# Antibody Fv design against chorismate mutase

This site on chorismate mutase from Paracidovorax citrulli is a largely helical surface where arginines and glutamates crowd around a phenylalanine. A binder has to cover nonpolar surface while accommodating closely spaced charges of both signs.

Target: MTRAIEKTRSCSSMAEVRERIDALDDILVPLLVERGGYMTQAARNKRDASQVRDEGRIEFIVRRVRERALAEGGEPDVIEAIYRGMMEAYIAYEHREFDRMVAAGEKSGDGADGRPA

Starting Fv: VH: DVQLQESGPSLVKPSQTLSLTCSVTGDSITSGEWSWIRKFPGNRLEYMGFVFPSGITVYNPSLKSRISITRDTSKNQYYLDLNSVTTEDTATYYCANLGGAYWGQGTLVTVSA VL: DIVLTQSPATLSVTPGNSVSLSCRASQSISDELHWYQQKSHESPRLLIKYASKLLSGIPSRFSGSGSGTDFTLSINSVETEDFGMYFCQQLATEHLTFGGGTKLEIK

Folding the sequences together gives this model.
């Protein structure tokens, strides 16, 4: 999925700044909900809860998003901080989904891998 | 200027541990990602694993039970240990940064009785 | 694991002619593919990053193209110094893999 690259535009007031941020949030929230839906599928494909958190995968994602942030003319440290917090939230959600599936008797086979989604 | 150099034995007996050292000059090993790669007879290359600045490692799943990559930051060195080797582990072993811009010269390790 | 299939396995060429080397991924890897050259008794040399980005110091006769699953390394007007092994390598996942290689040899 590819999105157009846009530069931050000059704003003349805080009202305009907030309007532009709110418009970006209208795009971001649906994407984050979609990403969260893949946490449920990841939990379904894992054999046990120890597979939910994958430190090597986390560090690999961070490296990649830092490179992408630089390529987009952004701040890698800011994007890293956001991604680490986001991944912690999704890992916690995936654990809850895994535990729900175990409690409901839905875990019926081998999980596919232990990588974060 | 970054340089990498492998060192270690050229001959290892089956069932022993293959241990190699990579010496890095021109950069700190805590500021990059560092890997071990091997080339088998027949020109097949295989990533074995690598270590992040944080010390977190990633290993090739096919080697996971036998491989260890460690570092000594005071010597600016990182290490490969491969346990329980067989003749199938005969290869030229390289150290390299993860991005692939810097490679050691390679060291041939033969596993033979 | 992501399998990279390189073809042909061997390519014989007369210097001055142009060639293309293929690398196909078992799943989409976007542009997360590097190309290496390895001559006899040398370590691999990174030629191209991210499918198409030529490294500084690499001759402009080398170029890369492709995205998704199909990638091509092109050498315009091959020189005798170009023969050797060529490998593609993906970094779309933390389990990095290499292709099986293409041997470029002088005809």
């Amino acid at each position: 999925m590819t999105r157009a690259i846009e530069k931050t535009r000059s704003c003349s007031s805080m009202a305009e700044v907030r309007e532009r941020i709110d418009a970006l949030d209208d795009i971001l929230v649906p994407l984050l909900v979609e990403r969260g839906g893949y946490m449920t599928q990841a939990a379904r494909n894992k054999r046990d809860a120890s597979q939910v958190r994958d430190e090597g995968r986390i560090e690999f994602i961070v490296r990649r998003v830092r490179e992408r942030a630089l390529a987009e003319g952004g701040e890698p440290d800011v994007i890293e901080a956001i991604y680490r917090g986001m991944m912690e939230a999704y890992i916690a959600y995936e654990h809850r989904e895994f535990d729900r599936m175990v409690a409901a008797g839905e875990k019926s086979g081998d999980g596919a891998d232990g990588r974060p989604a | 200027d970054v340089q990498l150099q492998e060192s270690g034995p050229s001959l290892v007996k089956p069932s022993q541990t293959l241990s190699l050292t990579c010496s890095v000059t021109g950069d700190s090993i805590t500021s990059g990602e560092w890997s071990w790669i091997r080339k088998f007879p027949g020109n097949r290359l295989e990533y074995m694993g690598f270590v992040f600045p944080s010390g977190i490692t990633v290993y090739n799943p096919s080697l996971k039970s036998r491989i260890s990559i460690t570092r000594d930051t005071s010597k600016n060195q990182y290490y490969l240990d491969l346990n329980s080797v067989t003749t199938e582990d005969t290869a030229t072993y390289y150290c390299a940064n993860l991005g692939g811009a810097y490679w050691g010269q390679g060291t041939l390790v033969t596993v033979s009785a | 694991d992501i399998v990279l299939t390189q073809s042909p396995a061997t390519l014989s060429v007369t210097p001055g002619n142009s060639v293309s080397l293929s690398c196909r991924a078992s799943q989409s890897i976007s542009d997360e593919l590097h190309w290496y050259q390895q001559k006899s008794h040398e370590s691999p040399r990174l030629l191209i990053k991210y499918a198409s980005k030529l490294l500084s110091g690499i001759p402009s006769r080398f170029s890369g193209s492709g995205s998704g699953t199909d990638f091509t390394l092109s050498i315009n007007s091959v020189e005798t110094e170009d023969f050797g092994m060529y490998f593609c390598q993906q970094l779309a996942t933390e389990h990095l893999t290499f292709g099986g290689g293409t041997k470029l040899e002088i005809k």

All structures and outcomes are computed, and none has been checked by experiment. Binder residues are marked HC (heavy chain) or LC (light chain), and unmarked residues belong to the target. Numbering runs sequentially along each chain. The parent is the best design so far.

Mutant 1. HC I56T changes an isoleucine lying against Glu55 and Glu59, and LC L91R a leucine that grazes Phe60. The resulting Fv is predicted to bind about as tightly as the parent, which stays. HC Thr56 keeps both contacts and HC Phe52 gains one with Arg63, but LC Arg91 puts a positive charge near that arginine. Gains and costs may cancel.

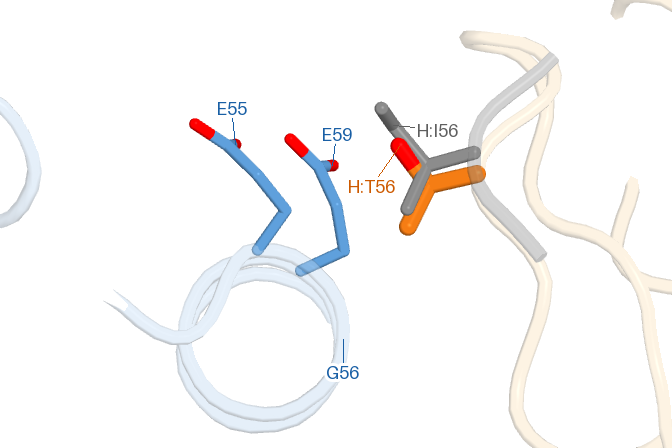
HC I56T beside Glu55, Gly56 and Glu59, with the old side chain gray, the new one orange and target residues blue. Only one of the repeated predictions is pictured each time, with dashes for its possible hydrogen bonds; some don't hold up in repeat predictions, and the text doesn't count them.

Mutant 2. LC E94H replaces a glutamate that sits near Asp54, rests on Phe60 and forms a salt bridge with Arg57. LC L96I alters a marginal Phe60 contact. The prediction for the pair is a setback. No reliable binding pose emerges, so loss of the salt bridge is only a plausible cause.

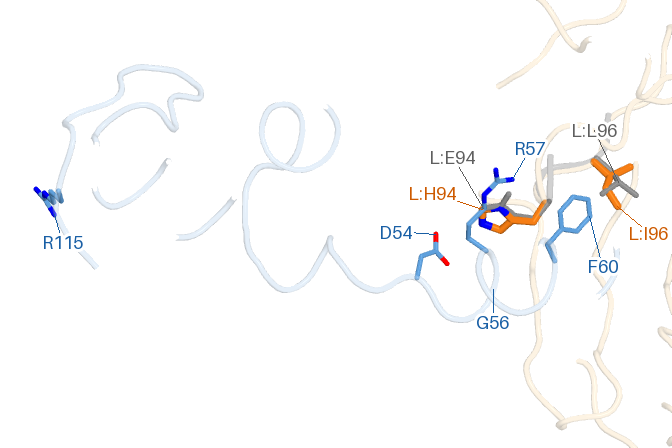
LC E94H and LC L96I with Asp54, Arg57 and Phe60.

Mutant 3. HC E33D shortens an acid paired with Arg63, and LC Y50W replaces a tyrosine hydrogen-bonded to Glu67. With both mutations, affinity is expected to rise, and this becomes the parent. LC Trp50 spreads over Glu67, Arg68 and Ala71, and framework residue LC Lys49 gains a salt bridge to Glu67. HC Asp33 touches Arg63 without bridging to it here. The broader ring may contribute, though neither mutation is tested alone.

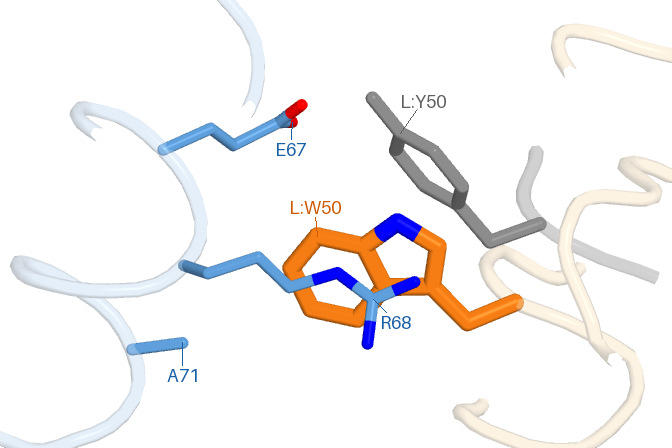
LC Y50W with Glu67, Arg68 and Ala71.

Mutant 4. HC I56N, LC K49R, LC T93D and LC L96F alter, respectively, the packing against Glu55 and Glu59, the Glu67 salt bridge, faint contacts with Arg57 and Phe60, and packing against Phe60. For this set, predicted binding is far lower. The pose is too uncertain to show which mutation is responsible.

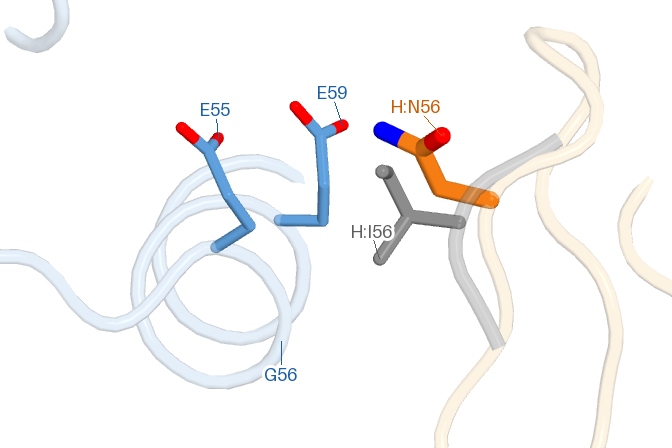
HC I56N laid onto the parent's pose, near Glu55, Gly56 and Glu59.

Mutant 5. HC L98M changes a leucine against Arg63, and LC E32F an acid paired with Arg68. LC K53R alters a light contact with Ala71, and LC L91N light contacts with Phe60, Arg63 and Arg64. The result is modelled as a tighter binder, and all four carry forward. HC Met98 reaches both Phe60 and Arg63, LC Phe32 lies against Arg64, and LC Arg53 hydrogen-bonds to the Ala71 backbone. LC Asn91 meets Phe60 and makes a backbone hydrogen bond to Arg64. Together these probably outweigh the lost salt bridge.

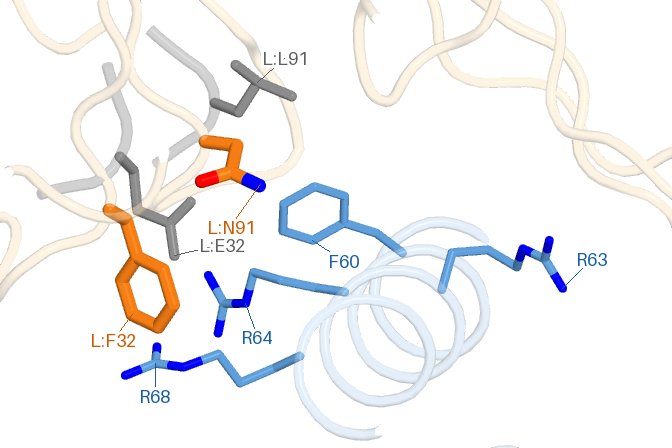
LC L91N and LC E32F with Phe60, Arg63, Arg64 and Arg68.

Mutant 6. HC F50Y adds a hydroxyl to a ring that skims Phe60, and LC D31E lengthens an acid paired with Arg68. In sum, the computed result is a setback. HC Tyr50 gains nothing, LC Glu31 has no steady partner, and packing is lost at Arg68, Ala71 and Phe60. The salt bridge may depend on the shorter reach of aspartate.

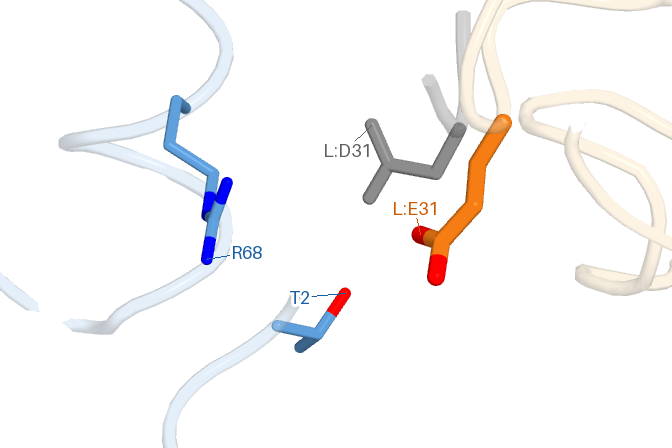
LC D31E with Thr2 and Arg68.

Mutant 7. HC G32E adds a side chain where there is no steady contact, and HC V58L enlarges a valine resting on Gly56. Should the binder carry both, its predicted affinity rises, so this is the new parent. HC Glu32 forms a salt bridge with Arg63, while HC Leu58 stays on Gly56. The added charge pair is a likely reason, although the leucine may also help.

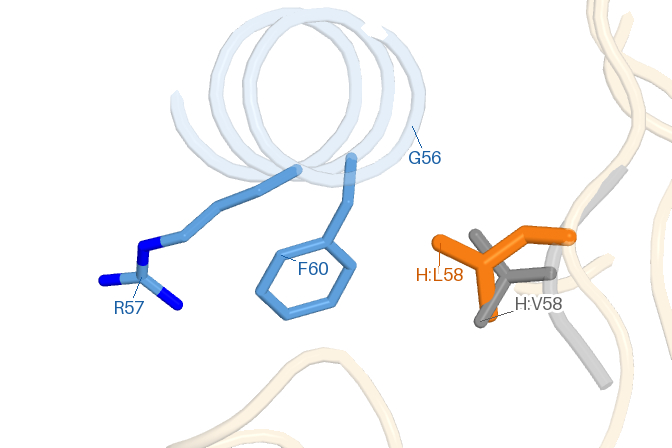
HC V58L with Gly56, Arg57 and Phe60.

Mutant 8. HC S31I changes a serine at the edge of Arg63, and LC F32H the ring against Arg64. Modelled binding is about steady, and the parent is kept. HC Ile31 remains peripheral and LC His32 still covers Arg64, suggesting that either flat ring can serve.

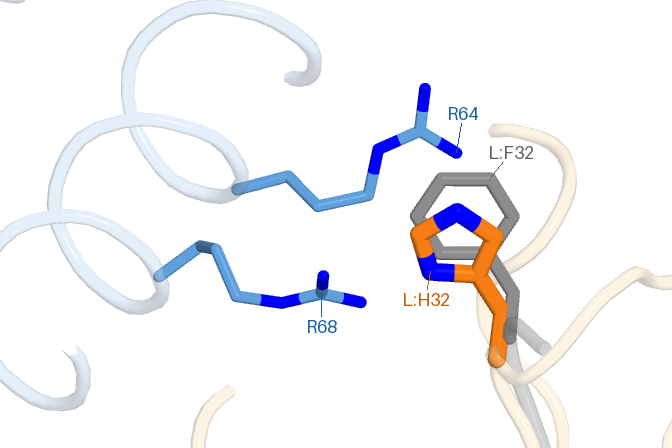
LC F32H with Arg64 and Arg68.

Mutant 9. HC F52Y modifies the ring touching Glu59, Phe60 and Arg63, and HC S54D a serine that brushes Glu59. This Fv is predicted to bind more loosely than the parent. HC Tyr52 keeps the same partners, while HC Asp54 presses a negative charge against Glu59. Repulsion is the likely cost, though the hydroxyl could add to it.

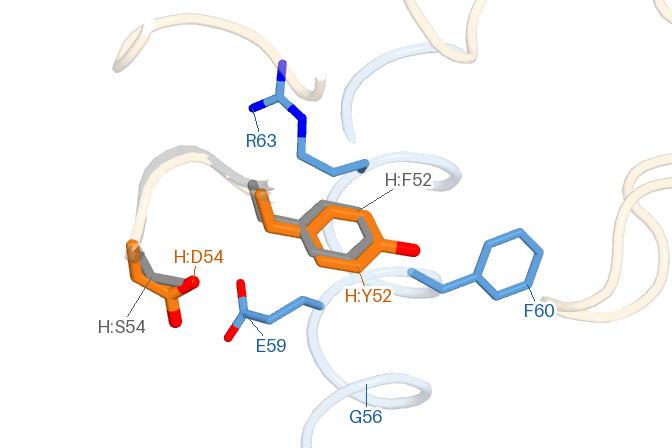
HC F52Y and HC S54D with Glu59, Phe60 and Arg63.

Mutant 10. HC I56V trims the side chain on Glu55 and Glu59, and LC E94L replaces the acid paired with Arg57. Overall, the prediction is a step back. Both new residues retain their packing partners, but leucine cannot form the salt bridge, which suggests that the charge matters.

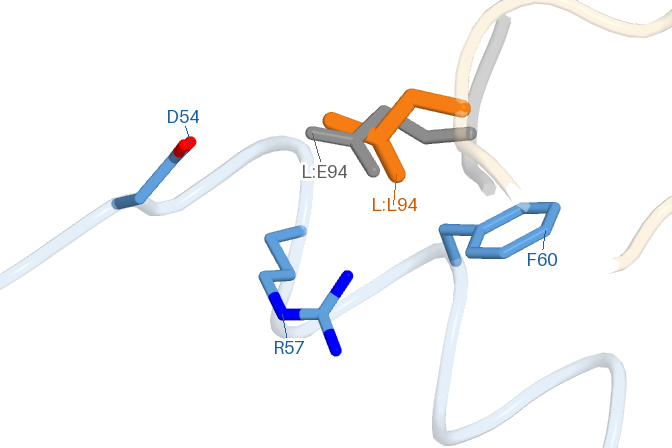
LC E94L with Asp54, Arg57 and Phe60.

Mutant 11. HC D33E lengthens an aspartate that, in the current parent, does bridge to Arg63. HC I56Y replaces the isoleucine on Glu55 and Glu59. With these, affinity is expected to fall sharply. Both HC Glu33 and HC Glu32 are left without a bridge to Arg63, and HC Tyr56 trades Glu59 for Gly56. Glutamate at HC 33 makes that bridge in the starting Fv, so the trouble may lie in its changed surroundings or in the bulky tyrosine.

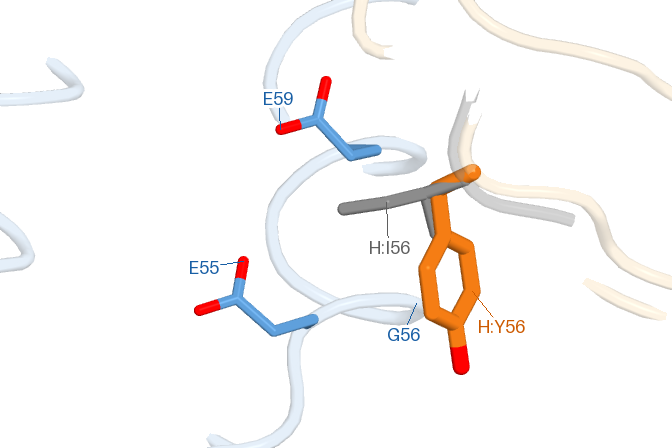
HC I56Y with Glu55, Gly56 and Glu59.

Mutant 12. HC E32D shortens an acid paired with Arg63, and LC W50Y shrinks the ring over Glu67, Arg68 and Ala71. LC N91F and LC L96T replace two residues against Phe60. For this combination, computed binding is much lower. HC Asp32 and LC Thr96 lose steady contact, and LC Phe91 leaves Phe60 to lean on Arg64. LC Tyr50 keeps its partners and adds a hydrogen bond to the Arg68 backbone, but LC Arg53 loses Ala71 and sits near the like charge of Arg68. Several losses probably add up.

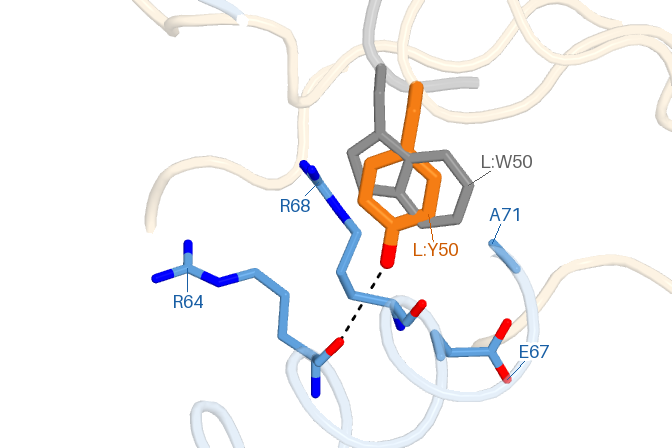
LC W50Y with Arg64, Glu67, Arg68 and Ala71.

Mutant 13. HC E32Y and LC N91Y put tyrosines in place of an acid paired with Arg63 and the asparagine against Phe60. The outcome is a looser predicted binder. HC Tyr32 only grazes Arg63, and LC Tyr91 keeps its backbone hydrogen bond but shifts its packing from Phe60 to Arg64. Either the lost bridge or a poorly fitting ring could be responsible.

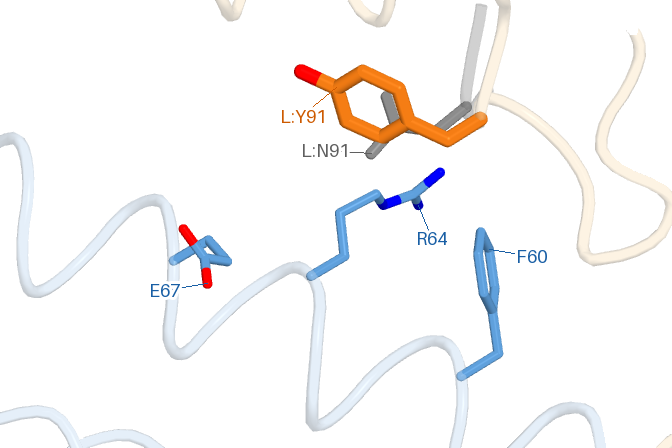
LC N91Y with Phe60, Arg64 and Glu67.

Mutant 14. HC E32R and LC E94Y replace the glutamates paired with Arg63 and Arg57, respectively. The modelled result is a setback. HC Arg32 hardly reaches Arg63, while LC Tyr94 still lies against Arg57 and Phe60. Packing apparently cannot make up for two missing salt bridges.

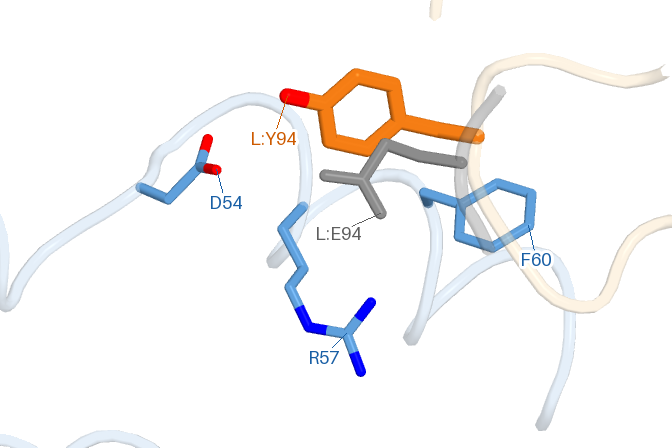
LC E94Y with Asp54, Arg57 and Phe60.

Mutant 15. HC E32D shortens a partner of Arg63, and LC N91D puts a charge on the residue touching Phe60 and Arg64. If the binder carries both, its predicted affinity falls. LC Asp91 gains a salt bridge to Arg63 but sits close to Glu67. HC Asp32, HC Phe52 and HC Pro53 lose their Arg63 contacts, HC Asp33 loses its bridge, and LC Lys49 ends up near that arginine. The new acid may draw Arg63 away from its HC partners.

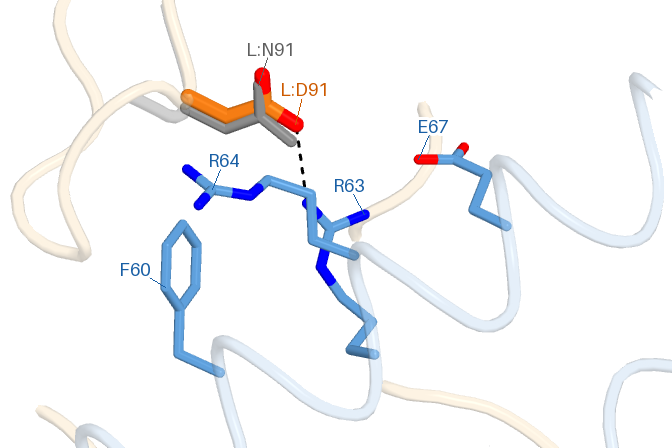
LC N91D with Phe60, Arg63, Arg64 and Glu67.

Mutant 16. LC D31G and LC E94Y replace the acids paired with Arg68 and Arg57, respectively. For this pair, computed binding is lower. LC Gly31 makes no steady contact, and HC Met98 loses Arg63. LC Tyr94 keeps its packing and hydrogen-bonds to Asp54, which seems too little to repay two lost salt bridges.

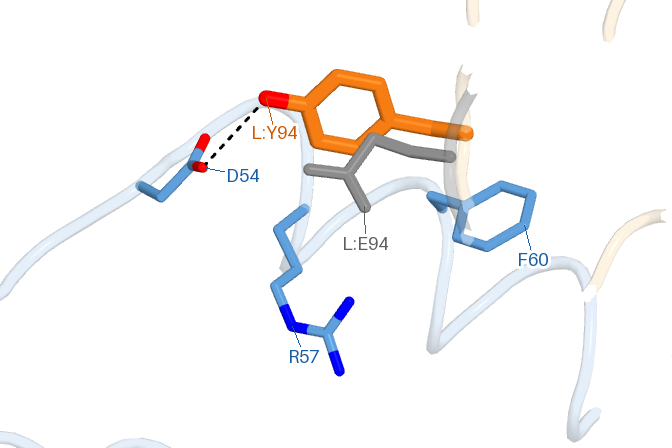
LC E94Y beside Asp54, Arg57 and Phe60.

The best design overall is mutant 7. It carries HC G32E, E33D, V58L and L98M, together with LC E32F, Y50W, K53R and L91N. It is predicted to bind far better than the starting Fv, with moderate confidence in the modelled interface.

Final Fv: VH: DVQLQESGPSLVKPSQTLSLTCSVTGDSITSEDWSWIRKFPGNRLEYMGFVFPSGITLYNPSLKSRISITRDTSKNQYYLDLNSVTTEDTATYYCANMGGAYWGQGTLVTVSA VL: DIVLTQSPATLSVTPGNSVSLSCRASQSISDFLHWYQQKSHESPRLLIKWASRLLSGIPSRFSGSGSGTDFTLSINSVETEDFGMYFCQQNATEHLTFGGGTKLEIK

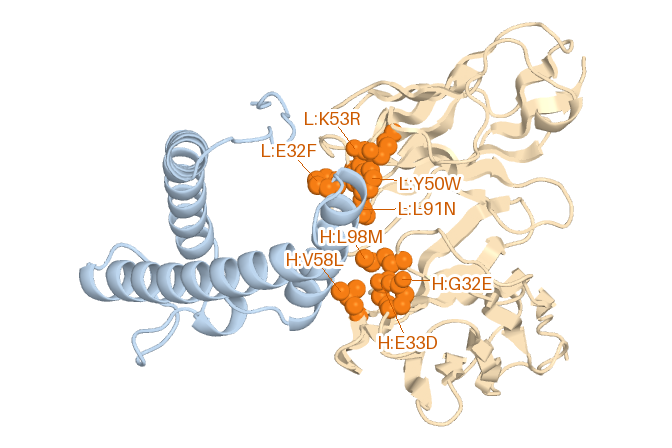
The final complex, with the target pale blue, the binder pale orange and side chains that differ from the start as orange spheres.

The predictions favor a binder that packs around Phe60 and matches the surrounding charges. HC Phe52, HC Met98, LC Leu96 and the compact, neutral LC Asn91 surround that ring. Acids meet the arginines: HC Glu32 and HC Asp33 at Arg63, LC Glu94 at Arg57, and LC Asp31 at Arg68. LC Lys49 and LC Arg53 supply positive partners for Glu67 and Glu72. Flat rings suit LC 50, across Glu67, Arg68 and Ala71, and LC 32, against Arg64. Aliphatic residues at HC 56 and HC 58 cover Glu55, Gly56 and Glu59.

The predictions disfavor removing those four acids or changing their length, adding acids at HC 54 or LC 91, and placing large rings at LC 91 or HC 56. Because every mutant combines mutations, each single-position preference remains an inference.